A valine on one strand of the target, a DUF5659 domain-containing protein from candidate-phyla bacteria, meets the starting nanobody in two ways: it pairs with the backbone of CDR3 and lies against side chains from both CDR2 and CDR3. The effect of each mutation on binding is assessed by computation, and the structures too are modelled rather than measured.

Target sequence: MKNQTPDNNFITSDFYVAAFLLAYKYQLVGINKTDARRFRFVFVDQPGRPQFVEGYFLGYTDVNAKEFVLAIKELKSLMYNDAIS

Starting nanobody: QWQLVESGGGLVQAGGSLRLSCTASGRITSNTALGWYRQTAGNEREWVAYILGSRITNYADSVKGRFTISRDNAKNTVYLQMNSLKPEDTAVYYCAAGKVFYDDARAPSSYDSWGQGTPVTVSS

Folding the sequences together gives this model.
């Protein structure tokens, strides 16, 4: 381990959970590709994250639609090396 | 492999501003992670900021609200705007580049290429 440790990280392979967290201003620290088609999205974890993710799956959280679309576009750009700047 | 060249460092009074630039020799794309680090004598490089893609930015707590990282892919350049500078910001500043497929863009090991550094001195 390097002398900077990525403490309190949350990792998800669910693309739309990752986009949801981005839209809520969670800090994406990296994307890890564990196989040919599987990406792991690495975030700095925060208090309340389990409740936000649970609410997303249960369908009773709100998200700003423009921020969610922008998060989706940004993640796709990072994954597929497209120039979206 | 990128060759990175920093510029914009210098001497500034506390409360002042500087803008650092870092130009890459190779093409910077949407999945190129770009970061700024700083180092004082006898210490390891300290993460300052990174940018993933066009708008995913993060900052060390010590610089949040004062520093802004940005990129211009057409110019193969990353910038660090440093405002409200303090004497503790005195360091050699390095830019770094790597593929976004790392576990943590805050870790120096996540970057493949480093600049030679540009010194910044903030006097009280």
């Amino acid at each position: 381990m390097k002398n900077q440790t990525p403490d309190n990280n949350f990792i998800t392979s669910d693309f739309y959970v990752a986009a949801f967290l981005l839209a809520y201003k969670y800090q994406l620290v990296g994307i890890n590709k564990t196989d040919a088609r599987r990406f792991r999205f690495v975030f700095v974890d925060q208090p309340g994250r389990p409740q936000f993710v649970e609410g997303y799956f249960l369908g009773y959280t709100d998200v700003n639609a423009k921020e969610f679309v922008l998060a989706i576009k940004e993640l796709k750009s990072l994954m597929y090396n497209d120039a979206i700047s | 492999q990128w060759q990175l060249v920093e510029s914009g460092g210098g001497l500034v009074q506390a409360g002042g501003s500087l803008r650092l630039s870092c130009t890459a020799s190779g093409r910077i794309t949407s999945n190129t992670a770009l970061g700024w680090y700083r180092q004082t004598a006898g210490n390891e490089r300290e993460w300052v900021a990174y940018i993933l893609g066009s708008r995913i930015t993060n900052y060390a707590d010590s610089v949040k609200g004062r520093f802004t990282i940005s990129r211009d892919n057409a110019k193969n350049t990353v910038y660090l705007q440093m405002n409200s500078l303090k004497p503790e910001d005195t360091a050699v500043y390095y830019c770094a580049a790597g593929k976004v497929f790392y576990d943590d863009a805050r870790a120096p090991s996540s970057y493949d290429s480093w600049g030679q550094g540009t010194p910044v001195t903030v006097s009280s």

Residues are numbered sequentially along each chain, not by an antibody scheme. The valine is target Val29, and CDR3 runs along its strand to Ile31 and Asn32. CDR2 spans target Gln27, Leu28 and the helical residues Leu22 and Glu74, while CDR1 meets target Ser77, Leu78 and Asn81. Each round mutates the parent, the best design up to that point.

## Round 1: S54H

With S54H in CDR2, the nanobody is expected to bind about as well as its parent, and the mutation is not kept. Binder Ser54 hydrogen-bonds to target Glu74 through both backbone and side chain. Histidine retains only the backbone bond, which suggests that the serine hydroxyl contributes little.

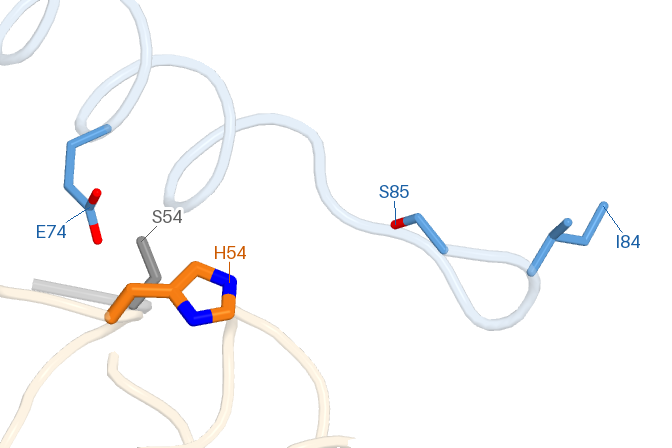
S54H is shown with the old side chain in gray, the new one in orange, and target Glu74, Ile84 and Ser85 in blue. Only one of the repeated predictions is pictured each time, with dashes for its possible hydrogen bonds; the discussion ignores those that don't recur across predictions.

## Round 2: A105P

The CDR3 mutation A105P is expected to give a much weaker binder, so alanine stays. Binder Ala105 makes a backbone-to-backbone hydrogen bond with target Val29, whereas the proline variant cannot be placed reliably on the target. Proline lacks an amide hydrogen and restricts backbone geometry, and either property could disrupt pairing with the strand.

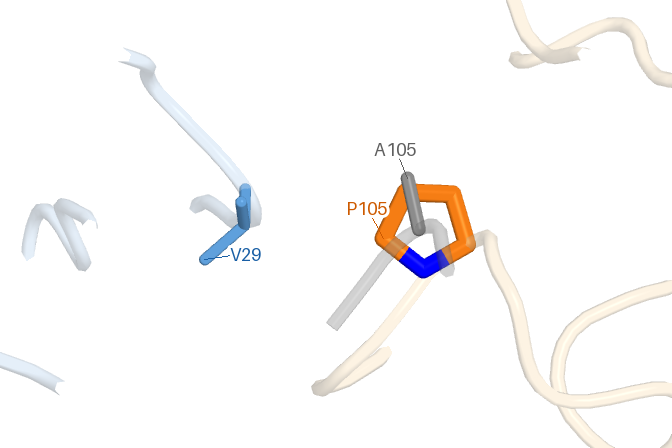
A105P is shown beside target Val29.

## Round 3: R106L

A nanobody carrying R106L in CDR3 is expected to be a weaker binder and is set aside. Binder Arg106 only grazes target Pro6, Asp7, Asn9, Val29 and Val44. The leucine variant yields no dependable model of the complex, and such light contacts do not readily explain the loss.

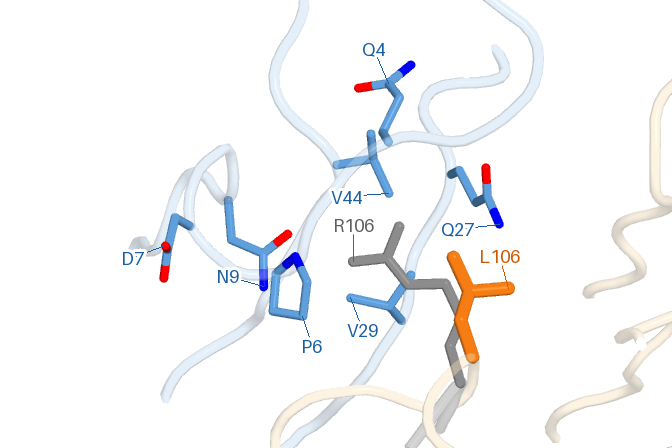
R106L appears with nearby target residues, including Pro6, Asp7, Asn9, Val29 and Val44.

## Round 4: D103S

D103S, also in CDR3, is expected to produce a stronger binder, and this design becomes the parent. Binder Asp103 hydrogen-bonds to target Asn32, while serine sits lightly against Val29, Gly30 and Asn32. Elsewhere, binder Asn31 gains a hydrogen bond to the backbone of target Leu78. A small neutral side chain may be easier to accommodate beside the strand than a carboxylate, which is costly to strip of water.

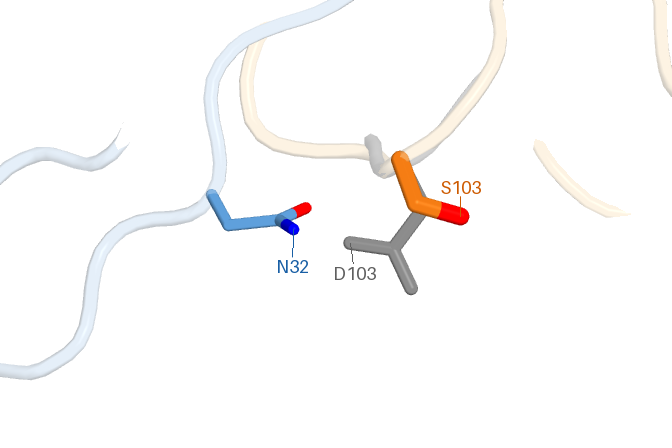
D103S is shown next to target Asn32.

## Round 5: F101R

The CDR3 variant F101R is expected to be a weaker binder than the new parent and is dropped. Binder Phe101 rests against target Ile31, Lys33, Phe39 and Met79, a largely nonpolar patch between strands and helix. Arginine merely brushes target Ile31, Asn32 and Lys33. Binder Ser30 also loses its packing on target Asn81, and binder Asn31 and Arg106 lose hydrogen bonds to target Leu78 and Asn9, respectively. The patch probably suits an aromatic ring better than a flexible, charged chain.

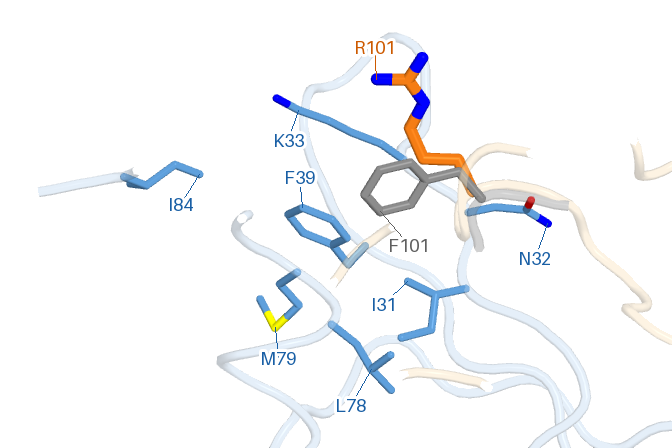
F101R is shown among target residues that include Ile31, Lys33, Phe39 and Met79.

## Round 6: R106L

Made this time alongside Ser103, R106L is again expected to give a weaker binder, and arginine remains. In this parent, binder Arg106 hydrogen-bonds to target Asn9 and lies against Val29. Leucine preserves the Val29 contact but has no polar group for Asn9. Binder Leu52 gains contact with target Val29, while binder Ser30 loses its hydrogen bonds and packing with target Ser77. The cost may therefore be partly local and partly transmitted to CDR1.

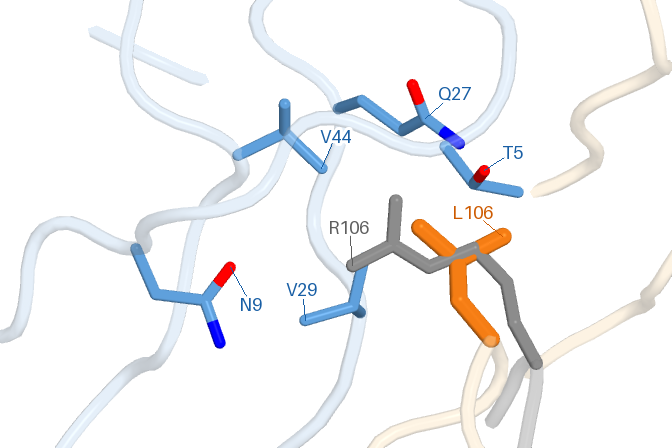
R106L is drawn with target Thr5, Asn9, Gln27, Val29 and Val44.

## Round 7: N58R

N58R in CDR2 is expected to make the nanobody a weaker binder and is not adopted. Both asparagine and arginine lie against target Gln27. The differences appear in CDR1, where binder Thr29 gains packing and a hydrogen bond with target Asn81, and binder Asn31 loses its bond to the target Leu78 backbone. This exchange offers no clear explanation for the result.

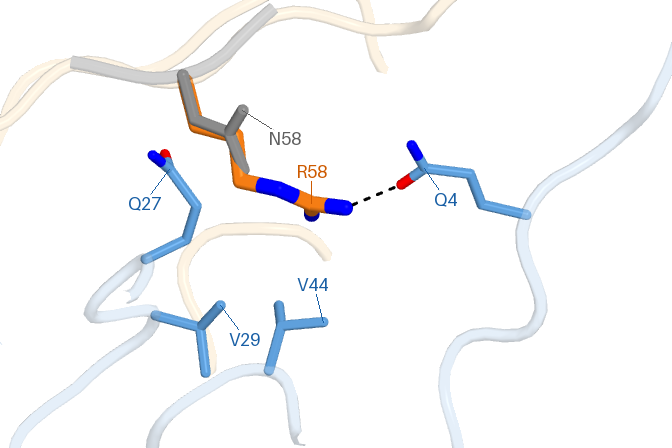
N58R is shown with target Gln4, Gln27, Val29 and Val44.

## Round 8: S54Y/Y102V

The double mutant S54Y/Y102V, altered in CDR2 and CDR3, is expected to be a stronger binder and takes over as parent. In this model, binder Tyr54 gives up the serine's hydrogen bonds to target Glu74 and only skims Ser77, Asp82 and Ser85. Binder Val102 maintains the tyrosine's backbone pairing with target Ile31.

Three hydrogen bonds appear elsewhere: binder Thr29 to target Asn81, binder Asn58 to the target Leu28 backbone, and binder Ser103 to target Asn32. Valine's preference for extended backbones may help, but neither mutation is tested alone, so the gain belongs to the pair.

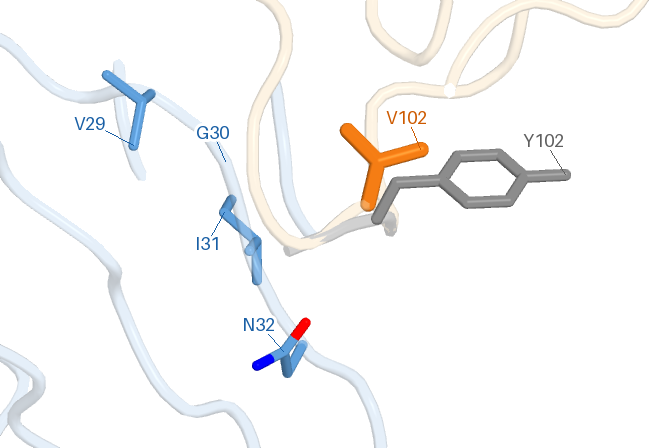
Y102V is shown along target Val29, Gly30, Ile31 and Asn32.

## Round 9: A105W

With A105W, the design is expected to be a stronger binder, and the mutation is carried forward. Binder Trp105 keeps the backbone hydrogen bond to target Val29 and adds packing across Leu28, Val29, Gly30 and Ile31. Glycine has no side chain, so target Gly30 plausibly leaves a flat surface that the broad indole ring can cover. Binder Leu52 shifts from target Leu28 to Leu78, and CDR1 loses Thr29's bond to target Asn81 and Ser30's packing on target Ser77. The new contacts apparently outweigh these losses.

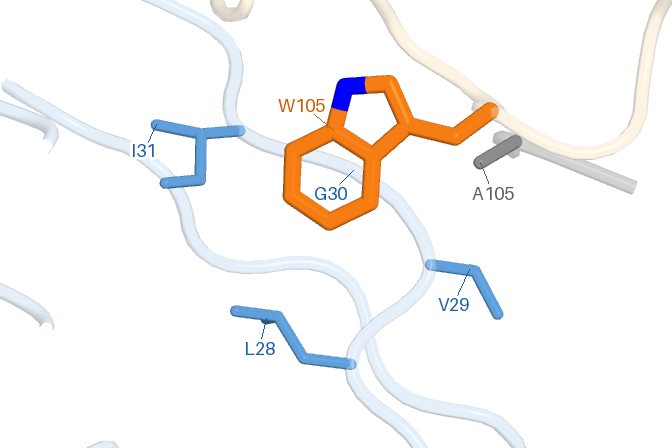
A105W is shown with the target segment from Leu28 to Ile31.

## Round 10: S30D

The CDR1 variant S30D is expected to be a comparable binder, leaving the parent unchanged. Binder Ser30 hydrogen-bonds to target Ser77 and Asn81, and aspartate keeps only the bond to Ser77. This polar part of the interface seems to tolerate the added charge and the missing bond.

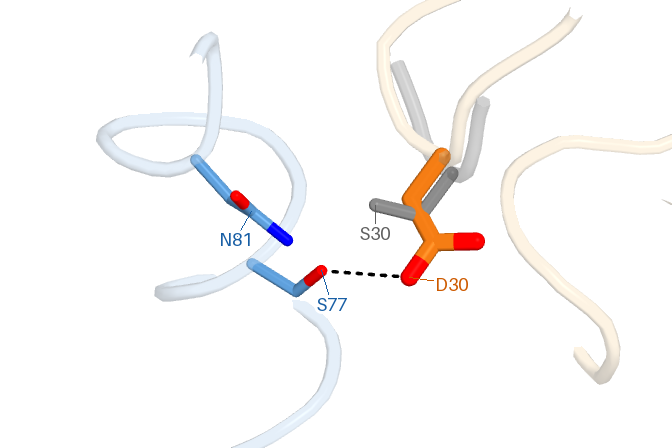
S30D appears beside target Ser77 and Asn81.

## Round 11: V102L

V102L is expected to yield a much weaker binder and is discarded. Valine and leucine at binder position 102 make the same backbone hydrogen bond with target Ile31, so the contacts do not account for the drop. Leucine lacks valine's branching at the beta carbon and may support an extended CDR3 less well, though this is conjecture.

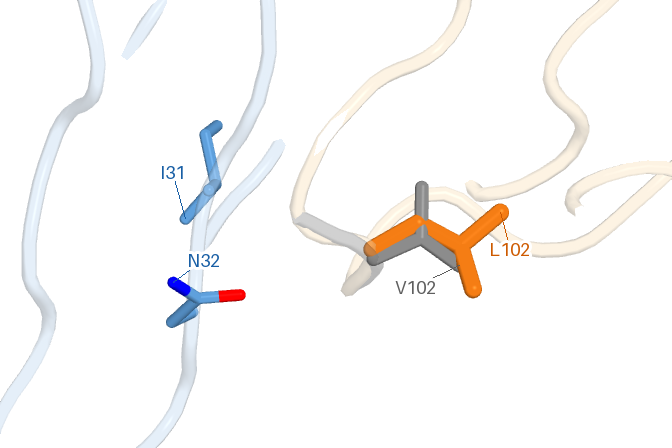
V102L is shown with target Ile31 and Asn32.

## Round 12: N58Y

The N58Y design is expected to be a weaker binder, so asparagine is retained. Binder Asn58 touches target Gln27 and hydrogen-bonds to the Leu28 backbone. Tyrosine does both, adds a bond to the target Tyr26 backbone and extends its packing to Tyr26 and Leu28. Binder Tyr50 also gains a bond to target Gln27. The richer contacts thus run opposite to the outcome. Since arginine also fares poorly here, large side chains may carry a cost that contacts do not reveal.

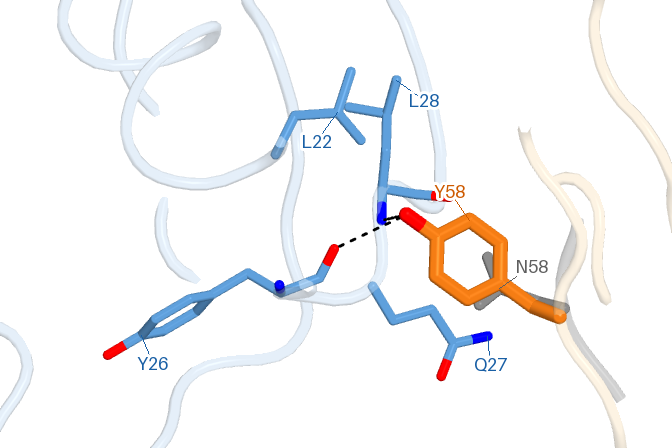
N58Y is drawn with target Leu22, Tyr26, Gln27 and Leu28.

## Round 13: W105M

W105M is expected to give a weaker binder and is not kept. Binder Met105 retains the backbone bond and packing with target Val29 but loses the tryptophan's contacts with Leu28, Gly30 and Ile31. Binder Leu52 regains target Leu28, and the backbone of binder Arg55 bonds to target Glu74. Hydrophobicity alone seems insufficient at position 105, as a narrow chain covers less of the strand than an indole.

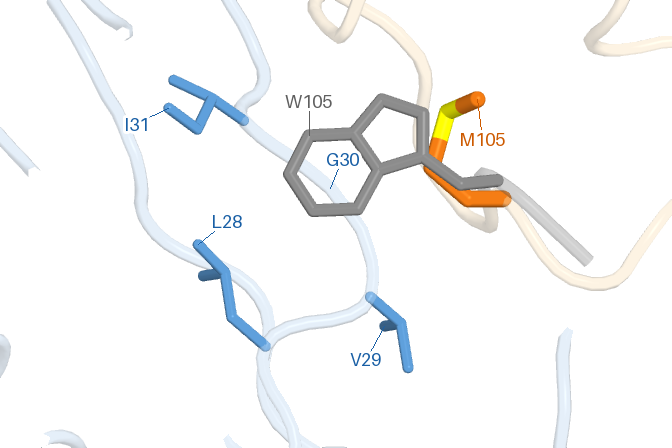
W105M is shown against target Leu28, Val29, Gly30 and Ile31.

## Round 14: I56L

After I56L in CDR2, the nanobody is expected to be neither a stronger nor a weaker binder, and isoleucine stays. Binder Ile56 nestles against target Leu22, Leu28 and Glu74. Leucine keeps these contacts, reaches target Leu78 and adds a backbone hydrogen bond to Glu74, while binder Ser30 loses its bond to target Ser77. Either aliphatic shape appears to fit this leucine-rich surface.

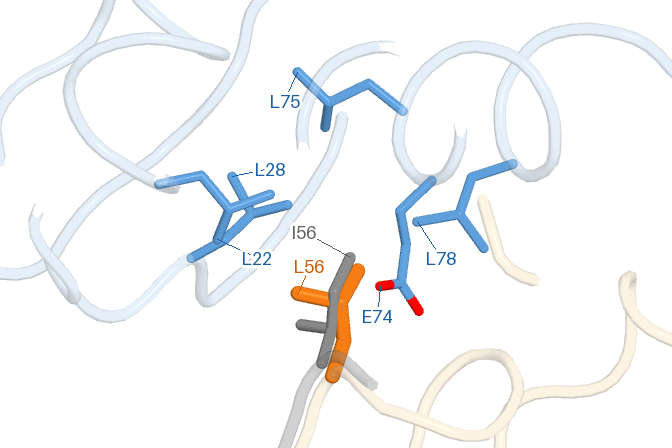
I56L is shown among target Leu22, Leu28, Glu74, Leu75 and Leu78.

## Round 15: W105V

The W105V variant is expected to be a weaker binder, and the parent stands. Binder Val105 holds the backbone bond to target Val29 but packs against that residue alone. Elsewhere, binder Ser30 and Leu52 gain contact with target Ser77 and Leu28, respectively, and binder Val100 pairs with the target Ile31 backbone. These additions apparently cannot replace the ring's coverage of the strand.

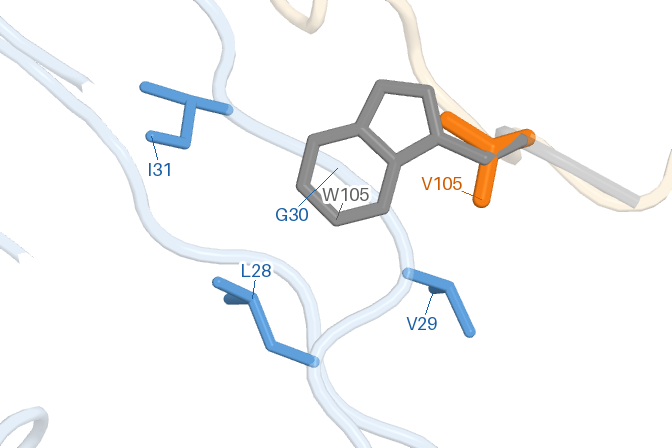
W105V appears with the target segment from Leu28 to Ile31.

## Round 16: V102I/W105N

Together, V102I/W105N are expected to make a much weaker binder, and neither is retained. Binder Ile102 preserves the backbone bond to target Ile31. Binder Asn105 keeps its pairing and packing with target Val29 and adds another hydrogen bond to that backbone, but no longer covers Leu28, Gly30 or Ile31. Binder Leu52 and Arg55 gain the same contacts as with W105M. Loss of the indole probably contributes, although its effect cannot be separated from that of V102I.

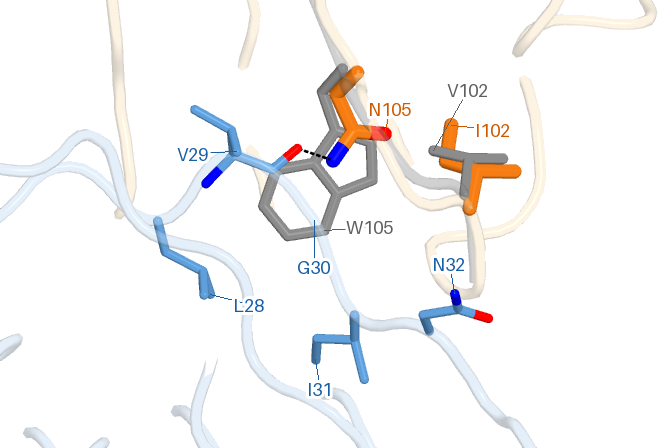
V102I/W105N is shown along target Leu28 through Asn32.

## Round 17: V100L/W105H

The CDR3 double mutant V100L/W105H is expected to be a weaker binder and does not replace the parent. Binder Leu100 touches target Leu78, as valine does. Binder His105 keeps only the backbone bond to target Val29, and binder Ser30 loses its bond to target Ser77. The smaller, more polar ring may be a poor substitute for tryptophan, but V100L could share responsibility.

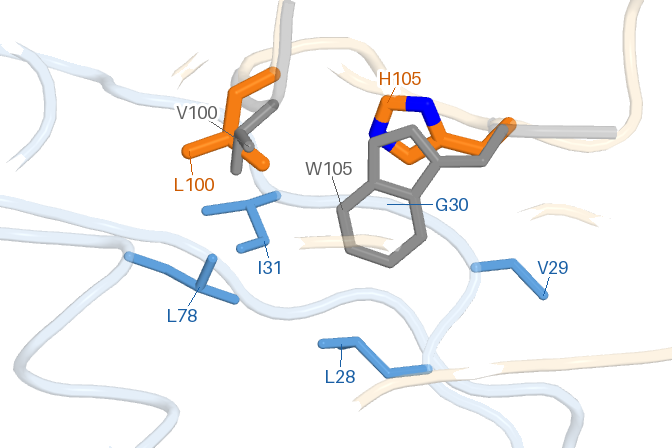
V100L/W105H is drawn with target Leu28 through Ile31 and Leu78.

## The final design

The best design is the one from round 9, carrying S54Y/Y102V/D103S/A105W. It is expected to be a much stronger binder than the starting nanobody, and its interface is predicted with moderate confidence.

Final nanobody: QWQLVESGGGLVQAGGSLRLSCTASGRITSNTALGWYRQTAGNEREWVAYILGYRITNYADSVKGRFTISRDNAKNTVYLQMNSLKPEDTAVYYCAAGKVFVSDWRAPSSYDSWGQGTPVTVSS

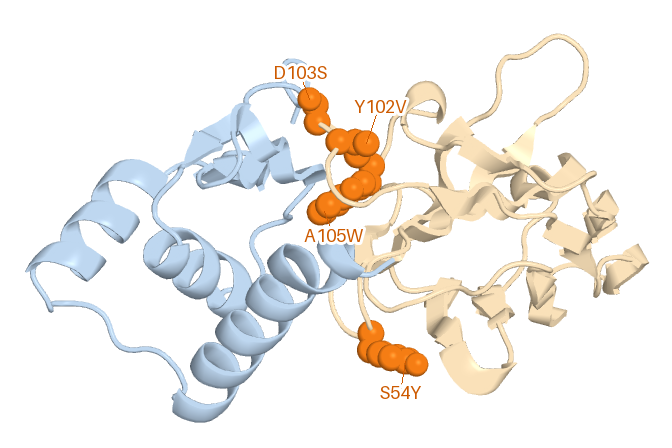
The final complex is shown with the target in pale blue, the binder in pale orange, and side chains that differ from the start as orange spheres.

## What the target asks of a binder

The predictions favor a CDR3 that pairs its backbone with target Val29 and Ile31 and covers the surrounding surface with aromatic side chains. Binder Trp105 spans target Leu28 to Ile31, and binder Phe101 occupies the patch around target Ile31, Phe39 and Met79. Around these, the preferred binder residues are serine over aspartate at 103, arginine over leucine at 106, and valine at 102, whose advantage over tyrosine is seen only together with Tyr54.

In CDR2, the models favor isoleucine or leucine at 56, against target Leu22 and Leu28, and a compact, polar asparagine at 58. Binder position 54 accepts varied side chains, and position 30 in CDR1 takes either serine or aspartate opposite target Ser77.

The binder changes they disfavor are proline or a smaller replacement for tryptophan at 105, arginine at 101, leucine at 102 or 106, and bulky residues at 58. Added contacts alone do not guarantee stronger predicted binding, and a preserved backbone bond does not make a side-chain change harmless.